A minibinder against a HEAT repeat domain-containing protein from Ignavibacteria

The starting design was a 64-residue minibinder that rested its first helix, the loop after it and its third helix against a largely helical face of the target, a HEAT repeat domain-containing protein from Ignavibacteria. All structures and outcomes described here were predicted by computation, and none has been checked by experiment.

Target sequence: MRAANITKQLTKTLVFTLVLVLLTGSISNGQTASAELKKHKRMIENLIIGIQSPNEGVKRECIYYAGKYEFTETVDVLIDVLKNEKNSKNRALIALALYRIGDEKGIQAVYDAASTESDAKVKRTYSAIVAEYKAAKAIAANE

Starting binder sequence: NESARKALIDVIFKLYYINFDSDDDDDDFDPDKEIEKMKKAAKEAGMPDDEVDSLLRLFRSLFV

Modelled complex:
């Protein structure tokens, strides 16, 4: 976990920082609303492509950013990839992204996936996500 | 509250992503220590115990 792990962390940090600068730095420099809208749409298009990438690193990174920034436009592709994903850890990551976005269609897909999930740990994660979502909605309704 | 809940979900999501490839022997990530940090932060933010327990169940399902 020394020099090699530090290099992996620096690489992830660099990509993450570049995405953040593209998302936020341009706004602070007085770019027009139209230019920011086009940049936003290009990023969503790129994320949709990356979520379907055969490169595991690109796929994971795009799943993470789709969830972190709550891009509702990525929910359909996240659901499609979830249904066909063979790697149990990837399934949990996709479910977390859908949960972070918070779109009801995505949460329903996680609920539906739980009934047929063969990996006990992933099944518990799906169930925990659905339970937390329901609890959060109940709290919001009472506010 | 909703803001504190979302912040803890972000932490859980980020930790899972950052530690996705934790197959090295020299891993600094300790789930038990992270659980205690999250419990403390959630209670200091005034989150109901039920909500704290629910988020911790999610965390454990991912890391334990």
């Amino acid at each position: 976990m020394r020099a090699a792990n530090i290099t992996k962390q620096l690489t992830k940090t660099l990509v993450f920082t570049l995405v953040l600068v593209l998302l936020t730095g341009s706004i602070s420099n007085g770019q027009t609303a139209s230019a920011e809208l086009k940049k936003h749409k290009r990023m969503i298009e790129n994320l949709i492509i990356g979520i379907q990438s055969p490169n595991e690193g690109v796929k994971r990174e795009c799943i993470y950013y789709a969830g972190k920034y709550e891009f509702t436009e990525t929910v359909d592709v996240l659901i499609d990839v979830l249904k066909n994903e063979k790697n149990s850890k990837n399934r949990a990551l996709i479910a977390l992204a859908l949960y972070r976005i918070g779109d009801e269609k995505g949460i329903q897909a996680v609920y539906d996936a739980a009934s047929t999930e063969s990996d006990a740990k992933v099944k518990r994660t799906y169930s925990a996500i659905v339970a937390e979502y329901k609890a959060a909605k109940a709290i919001a309704a009472n506010e | 509250n909703e803001s504190a809940r979302k912040a803890l979900i972000d932490v859980i999501f980020k930790l899972y992503y950052i530690n996705f490839d934790s197959d090295d022997d020299d891993d600094d990530f300790d789930p038990d220590k992270e659980i205690e940090k999250m419990k403390k932060a959630a209670k200091e933010a005034g989150m109901p115990d039920d909500e704290v327990d629910s988020l911790l169940r999610l965390f454990r399902s991912l890391f334990v």

On the binder's first helix, F13 lay among the target's Y64, G67, K68, L93, L96, A97 and R100. Nearby, binder Y16 and Y17 and the loop residue F20 extended this aromatic patch toward target R60 and K89. Salt bridges joined binder R5, K6, D10 and D21 to target E132, E70, R100 and R60, respectively. The third helix presented E51, L55, L58, S61 and L62, mostly to the target helix that runs through R124, T125, A128, I129 and E132.

Each round made one substitution in the reference, meaning the best design so far, and was judged against it. The starting design was the first reference.

Round 1. L58M replaced a branched leucine on the binder's third helix with a flexible, unbranched methionine. The leucine had packed against target L96, Y99, A128 and I129. The modelled interface deteriorated, and the leucine stayed. Methionine still reached Y99, A128 and I129 but no longer met L96. Binder S61 also lost its packing on target R124 and its backbone hydrogen bond to T125, although binder S54 gained a hydrogen bond to target E132. Since both side chains are nonpolar, the likely difference was shape, with the slender methionine fitting this patch less snugly.

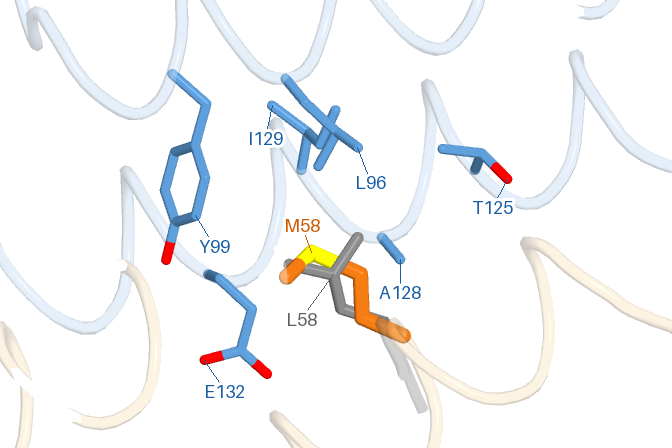
L58M is shown with target L96, Y99, T125, A128, I129 and E132, with the old side chain in gray, the new one in orange and the target's residues in blue. Each close-up shows one of several predicted models, with close polar atoms joined by dashes; the discussion ignores those that don't recur across predictions.

Round 2. L58A cut the same binder leucine back to a methyl group, removing most of the side chain that had lain against target L96, Y99, A128 and I129. Predicted affinity was far lower, and the substitution was dropped. Alanine only grazed target A128 and E132. The neighbouring binder residue F59 now packed against L96, A128 and I129, while the hydrogen bonds from binder R5 to target Y99 and from the S61 backbone to target T125 disappeared. The patch apparently needed nonpolar bulk at position 58, and a neighbour taking over some of the contacts did not make up for it.

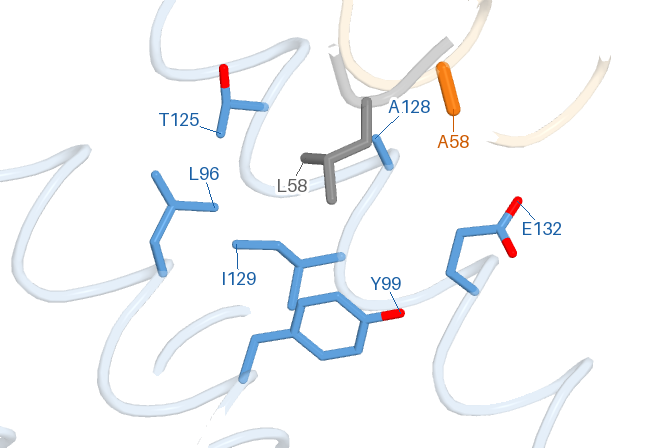
L58A is shown among target L96, Y99, T125, A128, I129 and E132.

Round 3. K14R exchanged one positive side chain for another on the binder's first helix, where the lysine had leaned on target Y64. The prediction was essentially unchanged, so the reference kept its lysine. Arginine made only glancing contact with the tyrosine, and binder R5 lost its hydrogen bond to target Y99. Neither close packing at position 14 nor that hydrogen bond seemed to count for much.

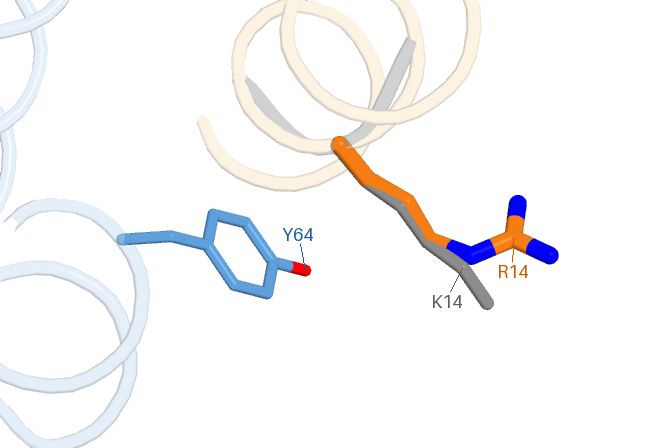
K14R is shown beside target Y64.

Round 4. D24K reversed a charge in the acidic loop after the binder's first helix. The aspartate had touched M1, the first residue of the target. The variant came out level in the prediction and was not retained. Lysine found no lasting partner on the target, which suggested that the contact with M1 had been incidental and that charge mattered little at this peripheral site.

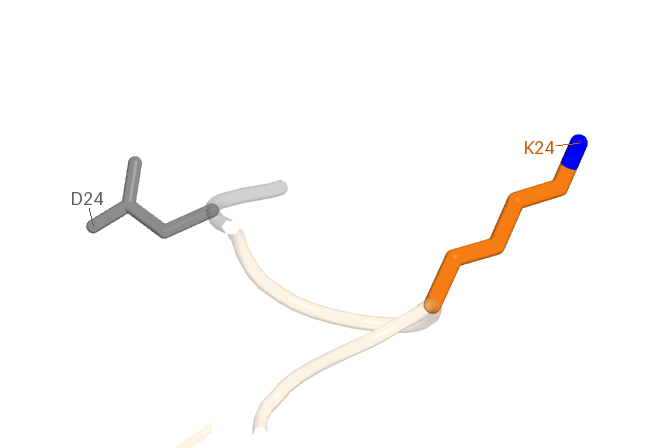
D24K is shown with the old binder superimposed on the new pose and no target residue near enough to be drawn.

Round 5. S61T added a methyl group to a serine near the end of the binder's third helix. The serine had packed against target R124 and T125 and had hydrogen-bonded to T125 through both its side chain and its backbone. The modelled interface improved, and this design became the reference. Threonine kept the packing and the side-chain hydrogen bond, though not the backbone one. Elsewhere, binder I9 gained contact with target R100, and binder R5 lost its hydrogen bond to target Y99. Threonine plausibly suited the site because it preserved the hydroxyl while offering more nonpolar surface, although the contacts alone did not establish this.

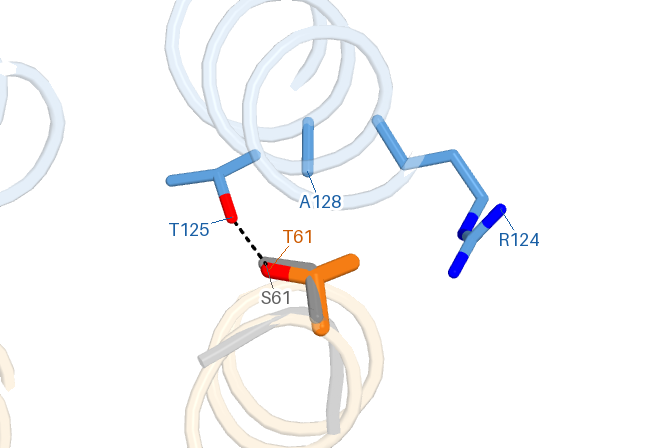
S61T is shown with target R124, T125 and A128.

Round 6. K14F put an aromatic ring in place of the binder lysine that rested on target Y64 in the first helix's contact area. This design came out behind in the prediction and was set aside. Phenylalanine packed on the same tyrosine, while binder R5 and S54 both lost their packing against target E132. The local contacts did not explain the result. Because arginine had been tolerated, the position may have preferred a flexible, charged side chain, and pairing one ring with another brought no automatic benefit.

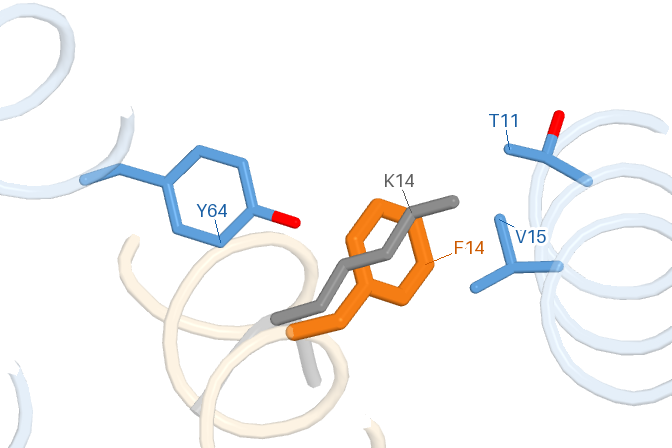
K14F is shown with target T11, V15 and Y64, with the old binder superimposed on the new pose.

Round 7. V64Y enlarged the binder's last residue, a valine beyond the third helix that had made no persistent contact with the target. Predicted affinity was higher, and the design, now carrying S61T and V64Y, became the reference. The new tyrosine merely brushed target K121. An aromatic ring can lie along the hydrocarbon part of a lysine, but so faint a contact left the gain largely unexplained.

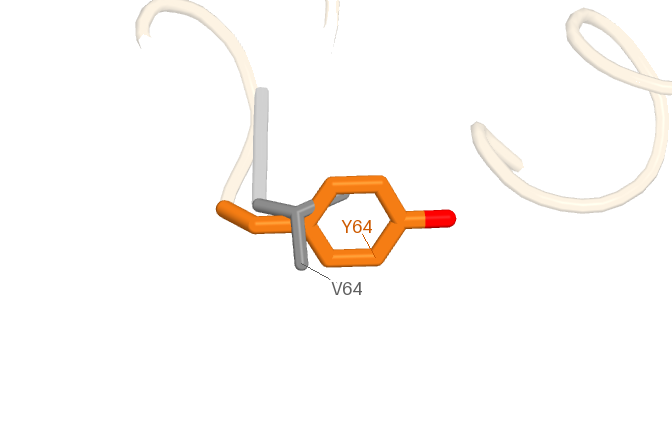
V64Y is shown with the old binder overlaid on the new pose and no target residue within drawing range.

Round 8. L58I swapped the third-helix leucine for its isomer, moving the branch closer to the backbone. In the current reference, the leucine packed against target Y99, A128 and I129. The modelled interface neither improved nor deteriorated, and leucine was kept. Isoleucine held all of those contacts and also touched target E132. Set beside methionine and alanine, this suggested that the site favored a branched nonpolar side chain of about leucine's size, wherever the branch lay.

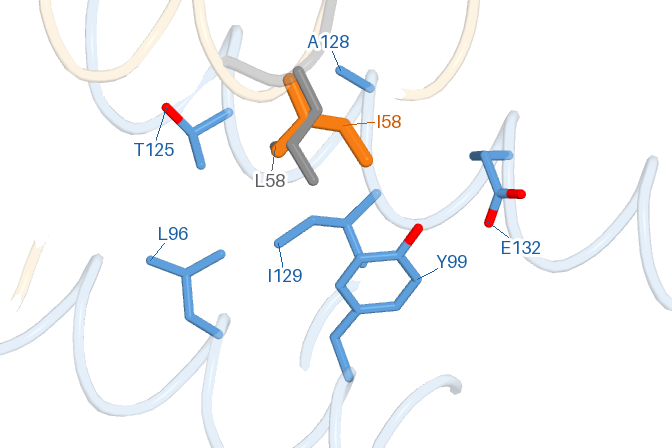
L58I is shown among target L96, Y99, T125, A128, I129 and E132.

Round 9. S54R introduced a long, positive side chain on the binder's third helix, where serine had touched target E132. Predicted affinity stayed about the same, and the reference stood. Arginine packed against E132 and extended to target A135, but it formed no salt bridge. Bringing opposite charges close was evidently not enough, perhaps because the site was exposed to water or because binder R5 already paired with that glutamate.

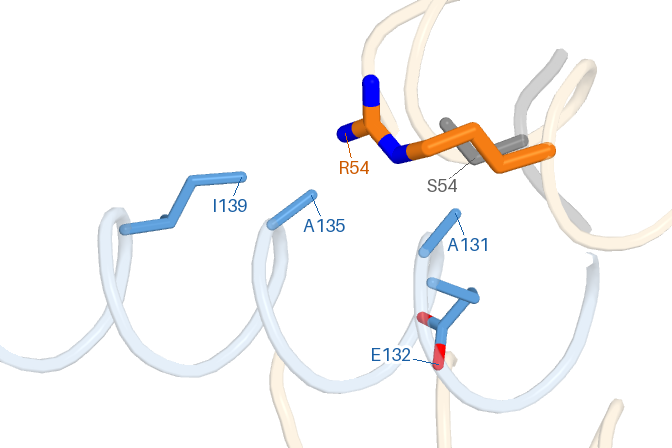
S54R is shown with target A131, E132, A135 and I139.

Round 10. E51A removed a negative charge and most of a side chain from the early part of the binder's third helix. The glutamate had packed on target I139. The two designs were roughly tied in the prediction, so glutamate remained. Alanine was left with only a faint touch on I139, implying that this packing at the edge of the interface had contributed little.

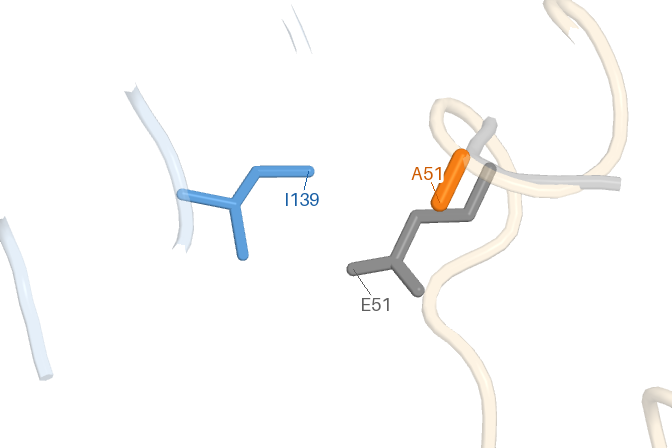
E51A is shown beside target I139.

Round 11. L58E placed a carboxylate on the binder's third helix, at the position where leucine met target Y99, A128 and I129. The variant fell far behind in the prediction and was discarded. No reliable bound arrangement emerged, so no new contacts could be assigned. A likely cause was the cost of stripping water from a charge to set it against a mostly nonpolar patch, possibly compounded by repulsion from nearby target E132.

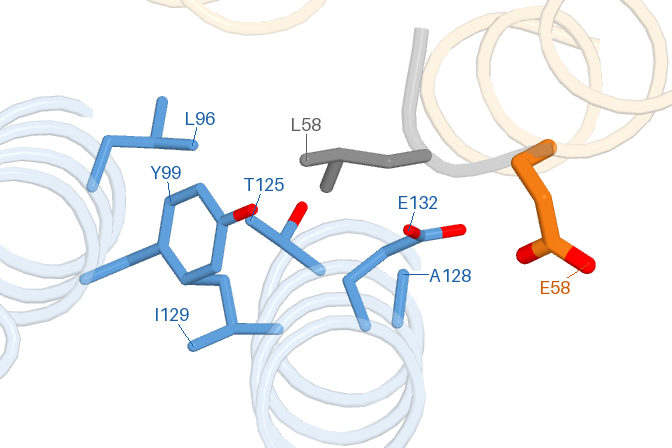
L58E is shown with target L96, Y99, T125, A128, I129 and E132.

Round 12. S54N gave the binder's third helix a somewhat larger, neutral polar group in place of the serine that lay against target E132. The modelled interface held steady, and the substitution was not carried forward. Asparagine simply took over the contact with E132. With serine, arginine and asparagine all faring alike, position 54 appeared indifferent to the size of its polar side chain.

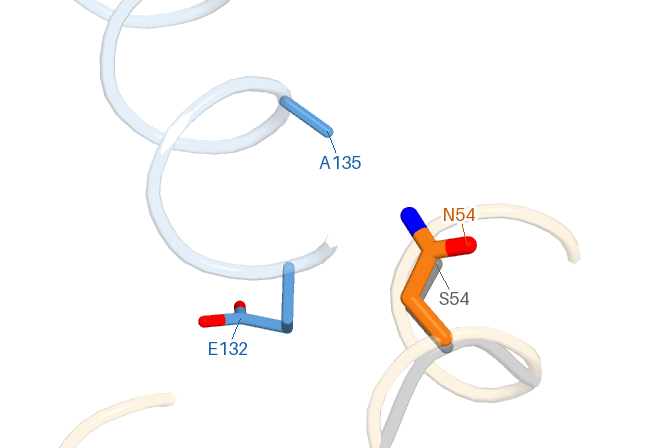
S54N is shown with target E132 and A135.

Round 13. D25S removed a negative charge from the binder's acidic loop, at an aspartate with no stable target contact. There was no appreciable shift in predicted affinity, and the aspartate stayed. Serine likewise remained unengaged. Like its neighbour at position 24, this residue seemed to lie outside the working interface.

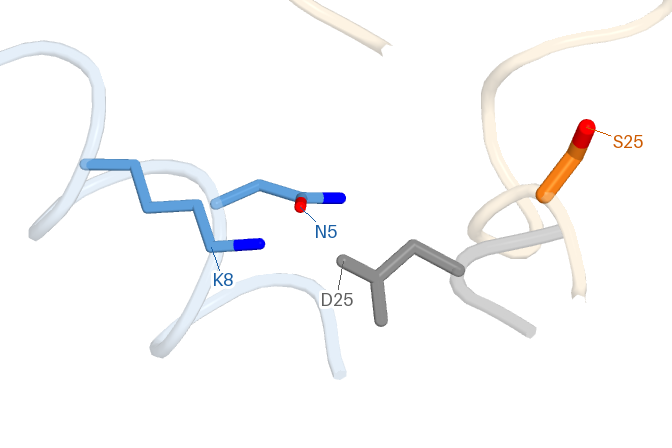
D25S is shown with target N5 and K8.

Round 14. L55F replaced a leucine on the binder's third helix, which had packed on target E132, with a larger aromatic residue. The design came out even in the prediction and was not adopted. Phenylalanine packed on the same glutamate, while binder E51 lost contact with target I139 and came close to the like charge of E132. The extra bulk found no new partner, which probably explained why it brought no benefit.

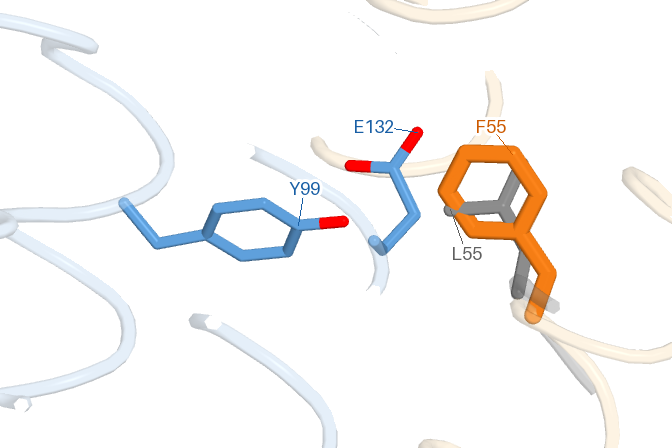
L55F is shown with target Y99 and E132.

Round 15. I18E turned a nonpolar residue late in the binder's first helix into an acidic one. The isoleucine had made no sustained contact with the target. Predicted affinity was much as before, and the reference was unchanged. Glutamate did not engage the target either. The same residue had been very costly at position 58, so the price of a charge appeared to depend on whether it had to sit within the interface.

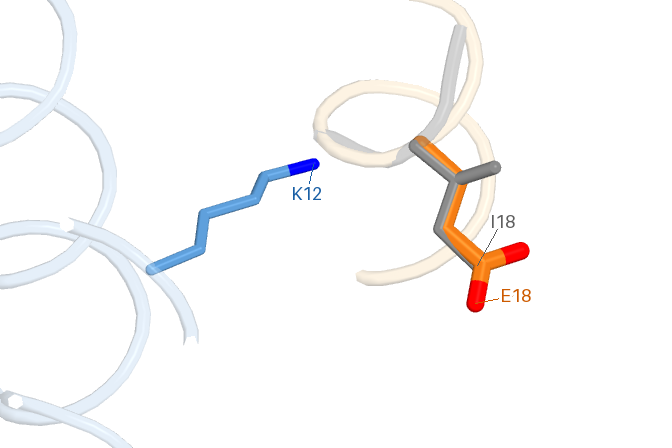
I18E is shown with target K12.

Round 16. Y16K replaced an aromatic residue on the binder's first helix with a flexible, positive one. The tyrosine had packed against target A92, L93 and L96 and hydrogen-bonded to the backbone of target K89. The modelled interface deteriorated sharply, and tyrosine was retained. Lysine kept only the contact with L96. Contacts shifted elsewhere too, including a new salt bridge from binder D23 to target K89 and the loss of packing between binder I9 and target R100. Tyrosine had probably done two jobs, covering nonpolar surface with its ring and anchoring itself through its hydroxyl, and this substitution could not separate them.

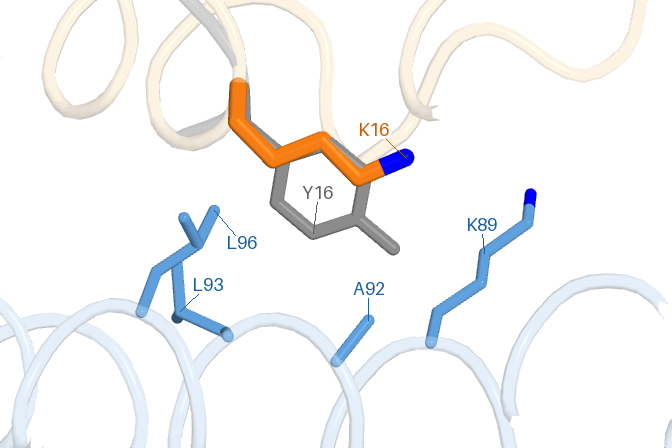
Y16K is shown with target K89, A92, L93 and L96.

The best design overall was the reference established in round 7, which differed from the start by S61T and V64Y. It came out far ahead of the starting design in the prediction, and its interface was modelled with confidence.

Final binder sequence: NESARKALIDVIFKLYYINFDSDDDDDDFDPDKEIEKMKKAAKEAGMPDDEVDSLLRLFRTLFY

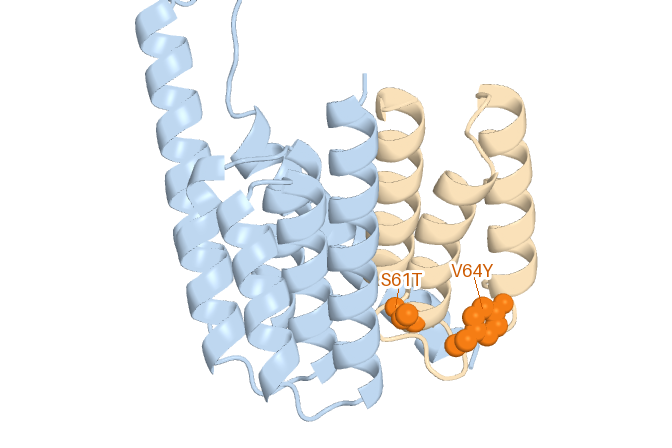
The whole final complex is shown with the target in pale blue, the binder in pale orange and the side chains that differ from the start as orange spheres.

Against this target, the predictions favored nonpolar coverage from both contacting helices. Binder position 16 did best with tyrosine, which covered target A92, L93 and L96 and bonded to the K89 backbone. Position 58 called for a branched aliphatic residue, leucine or isoleucine, against target Y99, A128 and I129. Threonine was preferred to serine at position 61, beside target R124 and T125, and tyrosine to valine at position 64, for less evident reasons. Binder F13, Y17, F20 and L62, along with the salt bridges from R5, K6, D10 and D21, persisted in the final interface but were never varied, so their importance was only inferred from their contacts.

The predictions disfavored lysine at binder position 16, a small, unbranched or acidic side chain at 58, and phenylalanine at 14, where lysine and arginine served equally. Positions 18, 24, 25, 51, 54 and 55 tolerated the substitutions tried without any predicted gain. What the predictions favored most clearly was keeping well-fitted aromatic and aliphatic side chains on the target's nonpolar patches, with charged groups left around the rim.